# Swapping residues in a nanobody against a Sel1 repeat protein

The target is a Sel1 repeat family protein from Alphaproteobacteria.

Target sequence: MKFFVIAAHIFFLTAQNAFSQSFDKGFTAYMLGNYFQAIIEWRHKASLGSATAMANLGNMYEVGAGVEQDKVLAHQWYNLAASNGDVVARKNKQNLEKNMTELQISNARILAKKCMVSGYLDCD

Starting nanobody, numbered sequentially along the chain: QVQLQESGGGLVQSGGSLRLSCAASRNISSFFGFGWYRQAPGNQRELVASINNKGDTNYVDSVKGRFTISRDIAENTVYLQMNSLNPEDTAVYYCKGILIASGKKYDYWGKGTQVTVSS

Computed backbone of the complex, before any changes:
Amino acid sequence: MKFFVIAAHIFFLTAQNAFSQSFDKGFTAYMLGNYFQAIIEWRHKASLGSATAMANLGNMYEVGAGVEQDKVLAHQWYNLAASNGDVVARKNKQNLEKNMTELQISNARILAKKCMVSGYLDCD
Amino acid sequence: QVQLQESGGGLVQSGGSLRLSCAASRNISSFFGFGWYRQAPGNQRELVASINNKGDTNYVDSVKGRFTISRDIAENTVYLQMNSLNPEDTAVYYCKGILIASGKKYDYWGKGTQVTVSS
Repeated sequence: MKFFVIAAHIFFLTAQNAFSQSFDKGFTAYMLGNYFQAIIEWRHKASLGSATAMANLGNMYEVGAGVEQDKVLAHQWYNLAASNGDVVARKNKQNLEKNMTELQISNARILAKKCMVSGYLDCD
Repeated sequence: QVQLQESGGGLVQSGGSLRLSCAASRNISSFFGFGWYRQAPGNQRELVASINNKGDTNYVDSVKGRFTISRDIAENTVYLQMNSLNPEDTAVYYCKGILIASGKKYDYWGKGTQVTVSS
């Protein structure tokens, strides 16, 4: 009885440690103020299909961190993130549209399509 | 208005443990992420640990294996579990939350909580 309970606790702790060891090098760079490095890391992850990295790139262009502020590119990246299941990015995209012209939104959608069709290689 | 409130600091013997809490006045799942920083007298404030909005964590080398950052969305709280404390960990610890909204980045800091580790 006691050995079974101890083994279950050890297994649970091991599973928790493995789960908690996932890393976001881009976020670490961001928290250190290394915004350019954060963008490099997230562009790499986005090229591999990471919706989280796409959403983070959207945030960077929206506020102009490590890049010049650009609503069209922010929208492009939020759109791609939302298409890959990021619910927060979908909301961010919709909120951003409130301050964009119809032409800007149309251009952003064209850029997102181009990026997606290229397998995330022709983006920006 | 967003407020962050740290608690759980205090005096502890070397080798001891403390758990810091950072209670937020807004749903922490809406933040871009959180970090714990510390500042000893005469030093610059330094990052200790961070957690993004997906729960991914990172630590500076000096605390790896001893400190654990975590969050509880239901309690609206970010934690720092500090084990195997030594006198070099003595500092004021600050919680930072980052919110991105309406084209702007907002950095929110708590007031800090003192951690003192005696030999």

All structures and outcomes here were predicted by a model, and none was measured in an experiment.

## Step 1: G33→N

The first swap put asparagine in place of the nanobody's G33, a CDR1 glycine that only grazed the target's F27.

The calculation strongly disfavored it. The model could no longer place the nanobody with confidence, so there were no new contacts to trust. Glycine has no side chain, and this spot may have lacked room for one. The starting design remained the parent sequence, the best so far and the basis for the next swap.

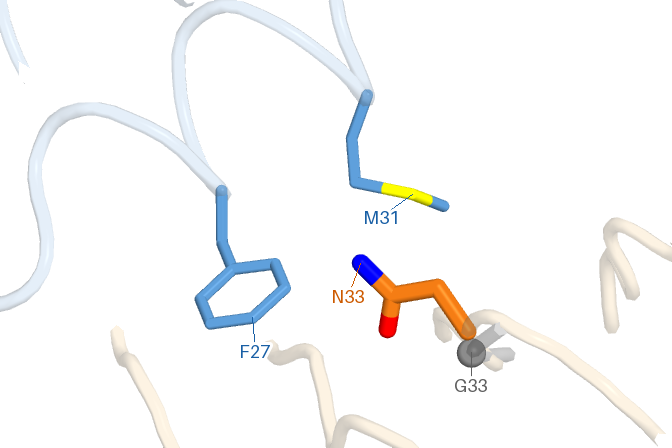
G33→N near the target's F27 and M31, with the old residue in gray, the new side chain in orange and target residues in blue. Dashes in these pictures mark polar contacts in a single prediction; some don't hold up in repeat predictions, and the text doesn't count them.

## Step 2: F32→Q

Next door in CDR1, F32 became glutamine. Its ring had rested against the target's F27, Y30, W42, N56 and N59.

The predicted effect was strongly negative, and no reliable pose emerged. A flexible, polar glutamine was probably a poor substitute for a flat ring among the target's aromatic side chains. The parent sequence kept F32.

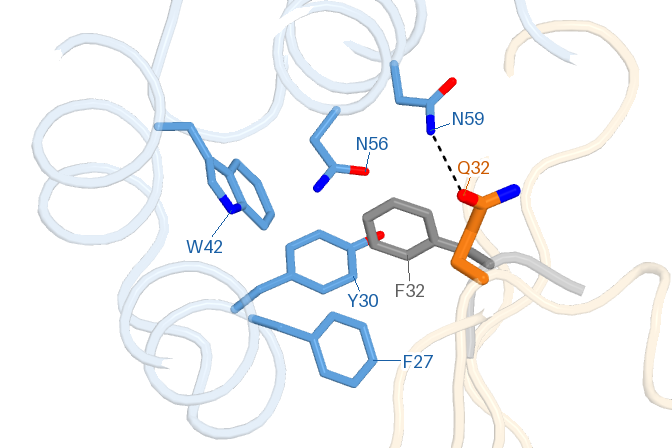
F32→Q with the target's F27, Y30, W42, N56 and N59.

## Step 3: G33→K

Lysine was tried at the nanobody's G33, on the fringe of the target's F27.

This swap was heavily disfavored and dropped, with the binding mode again uncertain. A short neutral side chain and a long charged one had fared alike, suggesting a need for glycine's small size or backbone flexibility.

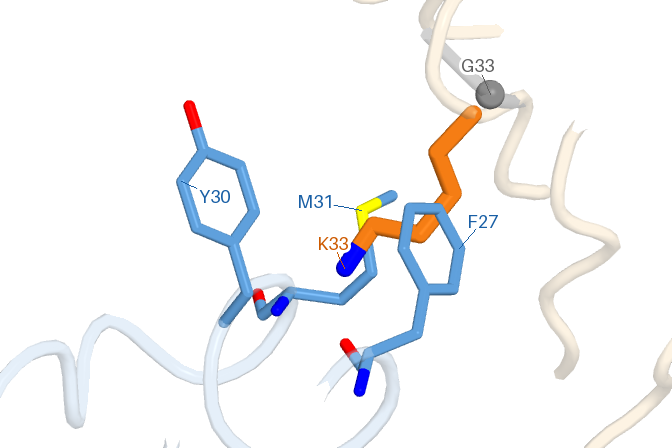
G33→K, laid onto the parent sequence's pose, with the target's F27, Y30 and M31.

## Step 4: I100→Y

In CDR3, I100 lay against the target's helical residues N59 and V63. The swap made it tyrosine.

The calculation came down hard against the change and gave no dependable complex. A long, rigid ring may not have fitted where a compact aliphatic side chain did. Isoleucine stayed.

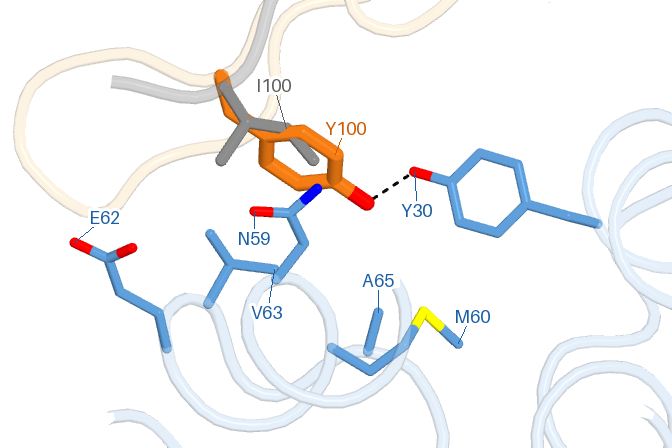
I100→Y with the target's Y30, N59, M60, E62, V63 and A65.

## Step 5: G103→S

G103, also in CDR3, made a backbone hydrogen bond to the target's E62. It was replaced with serine.

The predicted effect was positive, and this variant became the parent sequence. S103 hydrogen-bonded to E62 and packed against it, while its backbone bonded to Q69 in a target loop. A small hydroxyl group is a natural partner for a carboxylate, which likely helped.

Contacts shifted elsewhere too. The nanobody's N58 gained a hydrogen bond to the backbone of the target's D24, and its K105 reached the target's Y30. Its F32 and D56 stopped packing against the target's W42 and S22, respectively.

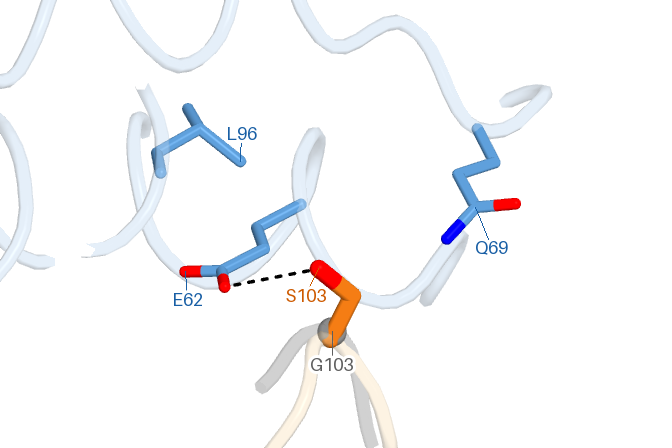
G103→S with the target's E62, Q69 and L96.

## Step 6: I51→L

Leucine replaced I51, a CDR2 residue with only marginal contact to the target's F27.

The calculation disfavored the swap, so it was set aside. L51 was just as peripheral, and the contacts did not explain the result. One possibility is that the nanobody's own strand preferred a side chain branched at the β-carbon, as isoleucine is.

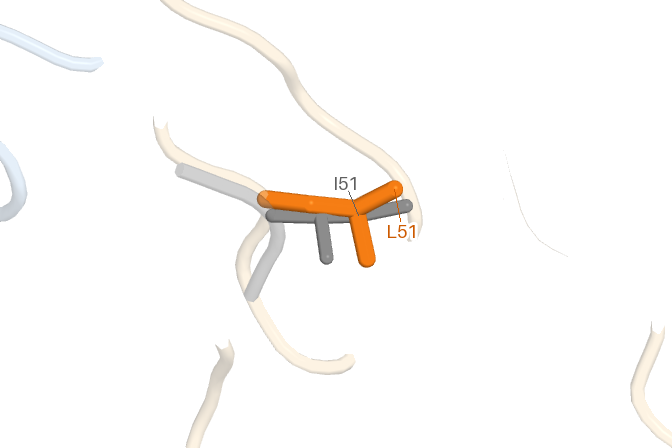
I51→L, with no target residue close enough to be drawn.

## Step 7: I51→T

The same isoleucine, at the edge of the target's F27, was then changed to threonine.

This made no appreciable difference to the prediction, and the parent sequence retained I51. T51 also merely brushed F27. Threonine shares the β-branch that leucine lacks, consistent with a role in shaping the nanobody itself.

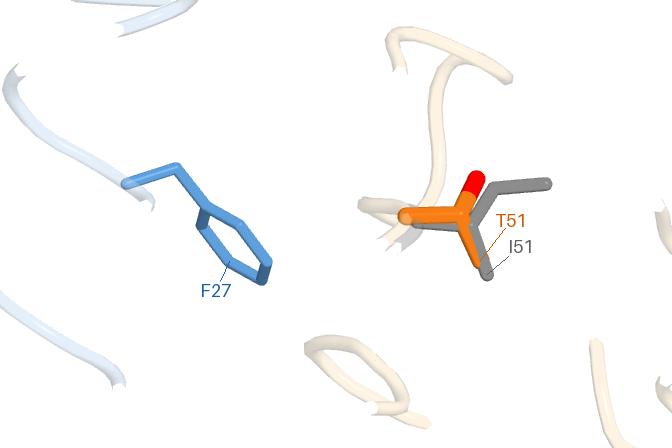
I51→T with the target's F27.

## Step 8: G35→T

At the end of CDR1, G35 scarcely touched the target's M31. Threonine took its place.

The predicted effect was sharply negative, with no trustworthy pose, and the swap was discarded. M31 was already nestled against the nanobody's Y37, L47 and I98, and glycine may have left the space that this arrangement needed.

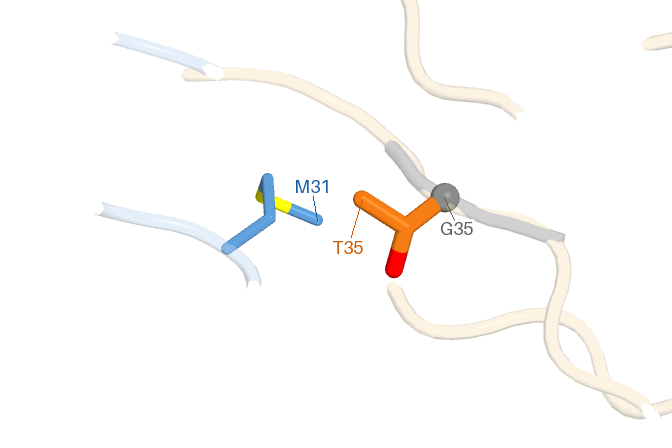
G35→T, laid onto the parent sequence's pose, with the target's M31.

## Step 9: K96→G

This swap removed the side chain of K96, at the base of CDR3, which had only skimmed the target's M31.

The calculation was indifferent, and K96 was kept. G96 hardly touched M31 either. The nanobody's L47, K54 and K105 picked up contacts with the target's T28, T52 and Y35, respectively, and its D56 was no longer close to the target's like-charged D24. These shifts brought no net gain, and the lysine apparently contributed little.

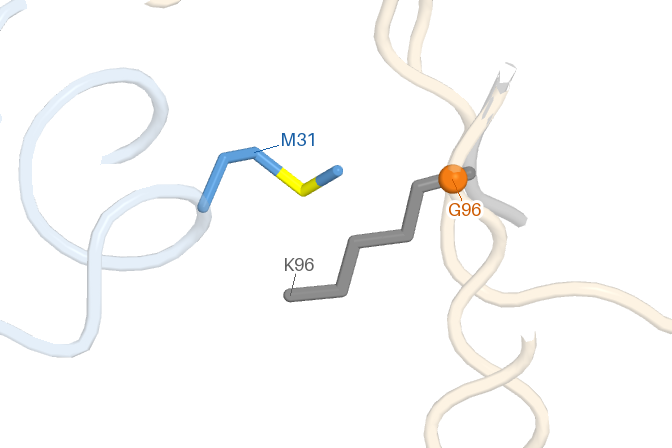
K96→G with the target's M31.

## Step 10: K105→Q

K105 in CDR3 leaned on the target's Y30 and V63. It was swapped for glutamine.

The calculation favored the change, which joined S103 in the parent sequence. Q105 preserved that packing and added hydrogen bonds to the target's Y30 and Y35. An amide can both donate and accept hydrogen bonds, so it probably suited the tyrosine hydroxyls better than a charged amine did.

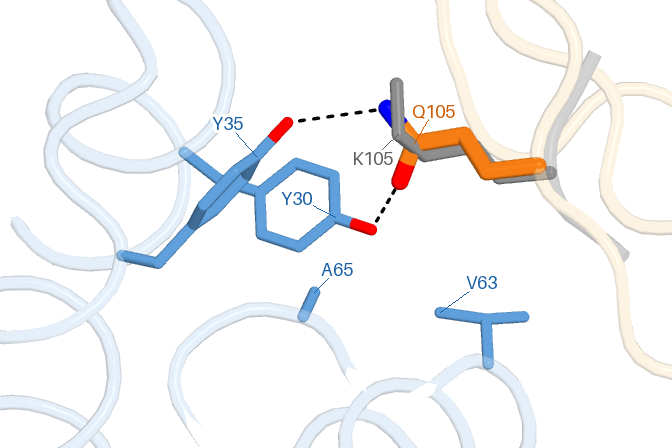
K105→Q with the target's Y30, Y35, V63 and A65.

## Step 11: K54→S

In CDR2, K54 formed a salt bridge with D86 in a target loop. Serine was substituted for it.

The predicted effect was negative, and the lysine stayed. S54 barely reached the target's T52, and the salt bridge was gone. Farther off, the nanobody's Q105 lost its packing against the target's Y30. Serine likely lacked both the length and the charge to engage D86.

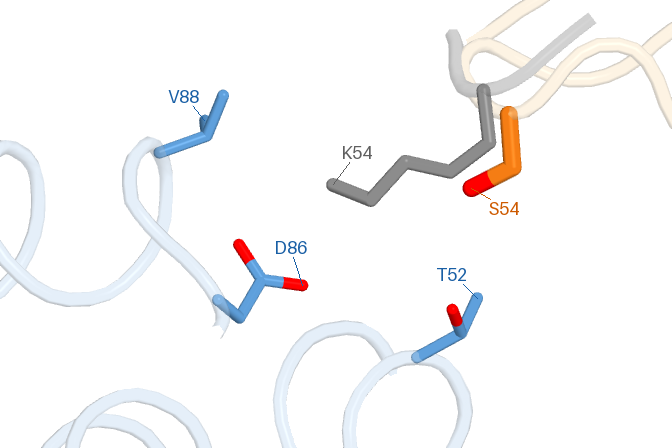
K54→S with the target's T52, D86 and V88.

## Step 12: S103→Y

The nanobody's S103, hydrogen-bonded to the target's E62 and through its backbone to Q69, was changed to tyrosine.

This was disfavored by the calculation, leaving serine in place. Yet Y103 touched more of the target: it packed against E62, K71, L96 and N99 and hydrogen-bonded to the backbone of L96. Its own backbone bonded to E62 and Q69, but the side-chain bond to E62 had disappeared. A well-placed small hydroxyl may have mattered more than a broad footprint.

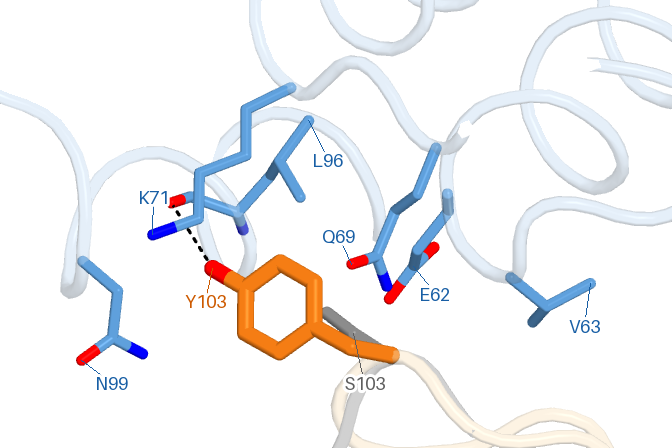
S103→Y with the target's E62, V63, Q69, K71, L96 and N99.

## Step 13: F32→Y

This swap added a hydroxyl to the nanobody's F32, which sat against the target's F27, Y30, N56 and N59.

The predicted effect was neutral, and the parent sequence was unchanged. Y32 still packed against F27, Y30 and N59, and now hydrogen-bonded to N56. The nanobody's D56 also lost its close approach to the target's D24. Set beside the glutamine result, this suggested that the aromatic ring was what counted.

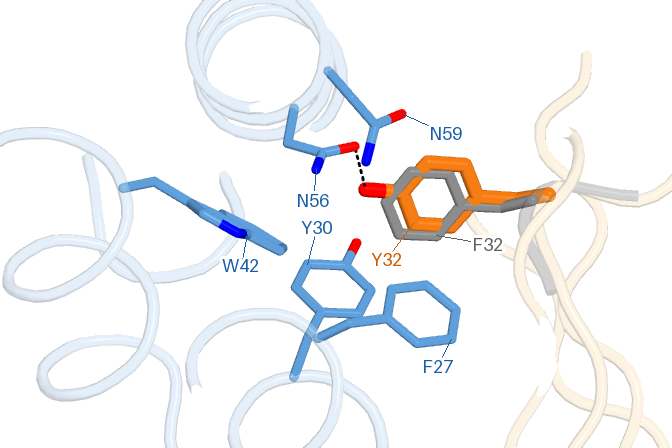
F32→Y with the target's F27, Y30, W42, N56 and N59.

## Step 14: S50→W

S50 in CDR2 packed against the target's F27. It was replaced with the much larger tryptophan.

The swap was favored by the calculation and entered the parent sequence. W50 spread across the target's D24, F27, T28 and M31 and hydrogen-bonded to T28. Its indole probably covered a partly hydrophobic helix face that serine had left open, while offering an NH to the threonine.

The unfavorable pairing of the nanobody's D56 with the target's D24 also vanished. In exchange, the nanobody's Y37 stopped packing against the target's M31, and its N58 lost the bond to the backbone of D24.

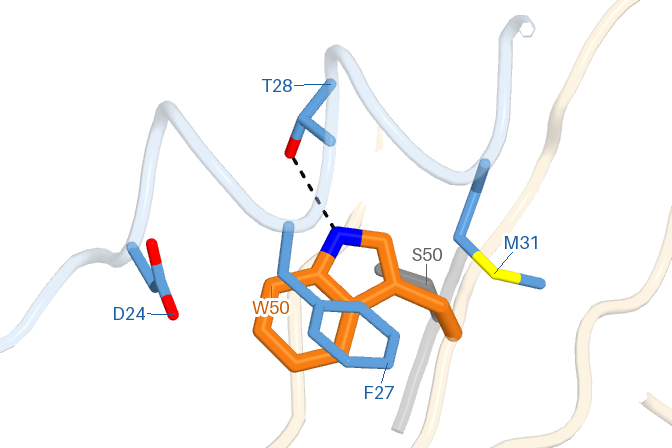
S50→W with the target's D24, F27, T28 and M31.

## Step 15: K54→R

Arginine was tried at the nanobody's K54, which now lay against the target's T52 as well as pairing with D86.

The prediction hardly moved, so K54 remained. R54 kept both interactions and also touched the target's V88. Since serine had done worse, a long, positively charged side chain seemed to be the requirement.

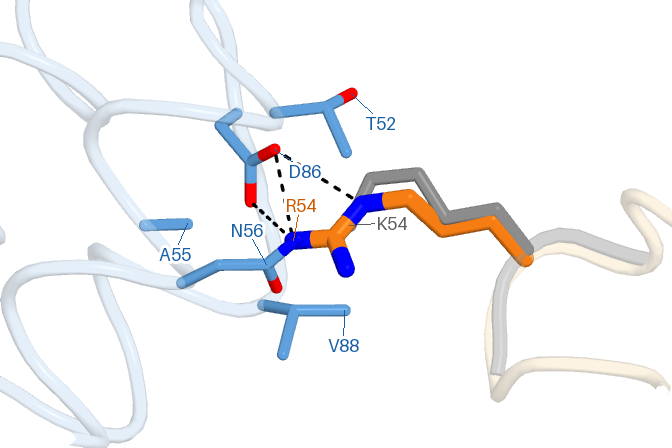
K54→R with the target's T52, A55, N56, D86 and V88.

## Step 16: I100→L

The nanobody's I100, still resting on the target's N59 and V63, became leucine.

The calculation showed no clear preference, and the swap was not carried forward. L100 packed against N59 but not V63, and the nanobody's F32 lost its packing against N59. Unlike tyrosine, a similarly sized aliphatic residue appeared to fit well enough.

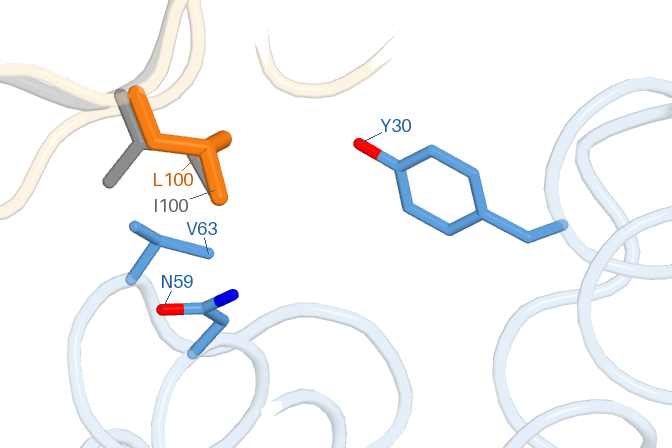
I100→L with the target's Y30, N59 and V63.

## Step 17: F32→Y

Tyrosine was revisited at the nanobody's F32, this time with W50 present. The phenylalanine still contacted the target's F27, Y30, N56 and N59.

The predicted effect was again negligible, and F32 was retained. Y32 made the same hydrogen bond to N56 and kept the other ring contacts. Burying a hydroxyl costs interactions with water, which may have offset the new bond.

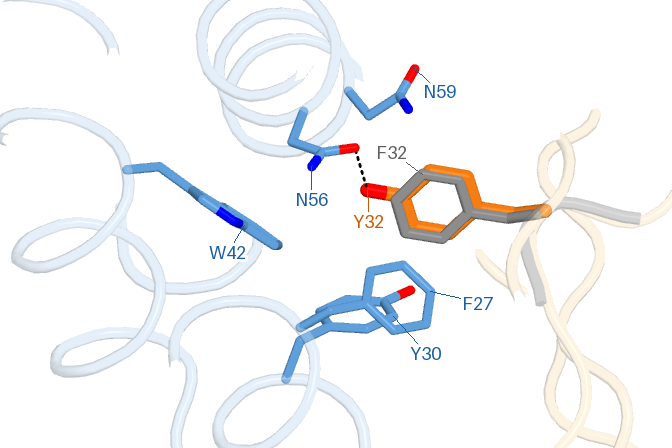
F32→Y in the W50 design, with the target's F27, Y30, W42, N56 and N59.

## Step 18: G35→L

Leucine replaced the nanobody's G35, which had only a glancing contact with the target's M31.

The calculation strongly disfavored this swap, and glycine stayed. L35 did pack against M31, as now did the nanobody's F32. However, the nanobody's L47, I98 and K54 lost their packing against the target's M31, Y30 and T52, respectively. With polar threonine and hydrophobic leucine both faring badly, crowding was the likely problem.

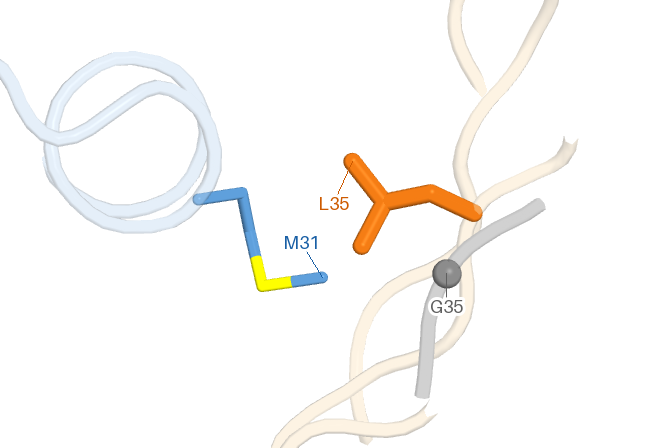
G35→L with the target's M31.

## The final design

The best design carried S50→W, G103→S and K105→Q. The calculation favored it over the starting nanobody by a wide margin, and its interface was modelled with confidence.

Final sequence: QVQLQESGGGLVQSGGSLRLSCAASRNISSFFGFGWYRQAPGNQRELVAWINNKGDTNYVDSVKGRFTISRDIAENTVYLQMNSLNPEDTAVYYCKGILIASSKQYDYWGKGTQVTVSS

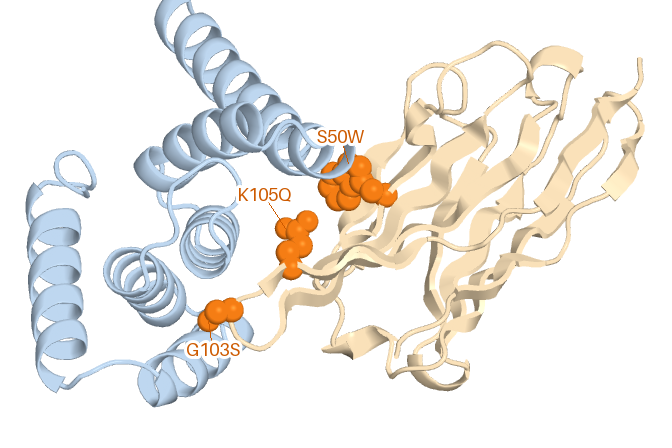
The final complex, with the target in pale blue, the nanobody in pale orange and side chains that differ from the start as orange spheres.

## What this target wants from a binder

The predictions favor covering the target's helical patch of F27, T28, Y30, M31 and L32 with aromatic and aliphatic side chains. On the nanobody, that means F or Y at 32 and tryptophan at 50, supported by L47, I98 and a hydrogen bond from Y37 to the backbone of the target's M31. Beside the target's N59, position 100 suits I or L.

Around that core, the predictions favor closely matched polar partners: serine at 103 for the target's E62, glutamine at 105 for its Y30 and Y35, and K or R at 54 for its D86.

They disfavor replacing the nanobody's G33 or G35, losing the ring at 32 or the positive charge at 54, and putting tyrosine at 100 or 103 or leucine at 51. Extra contacts alone were a poor guide: the calculation welcomed bulk at position 50 but strongly disfavored it at 35, even though both new side chains reached the target's M31.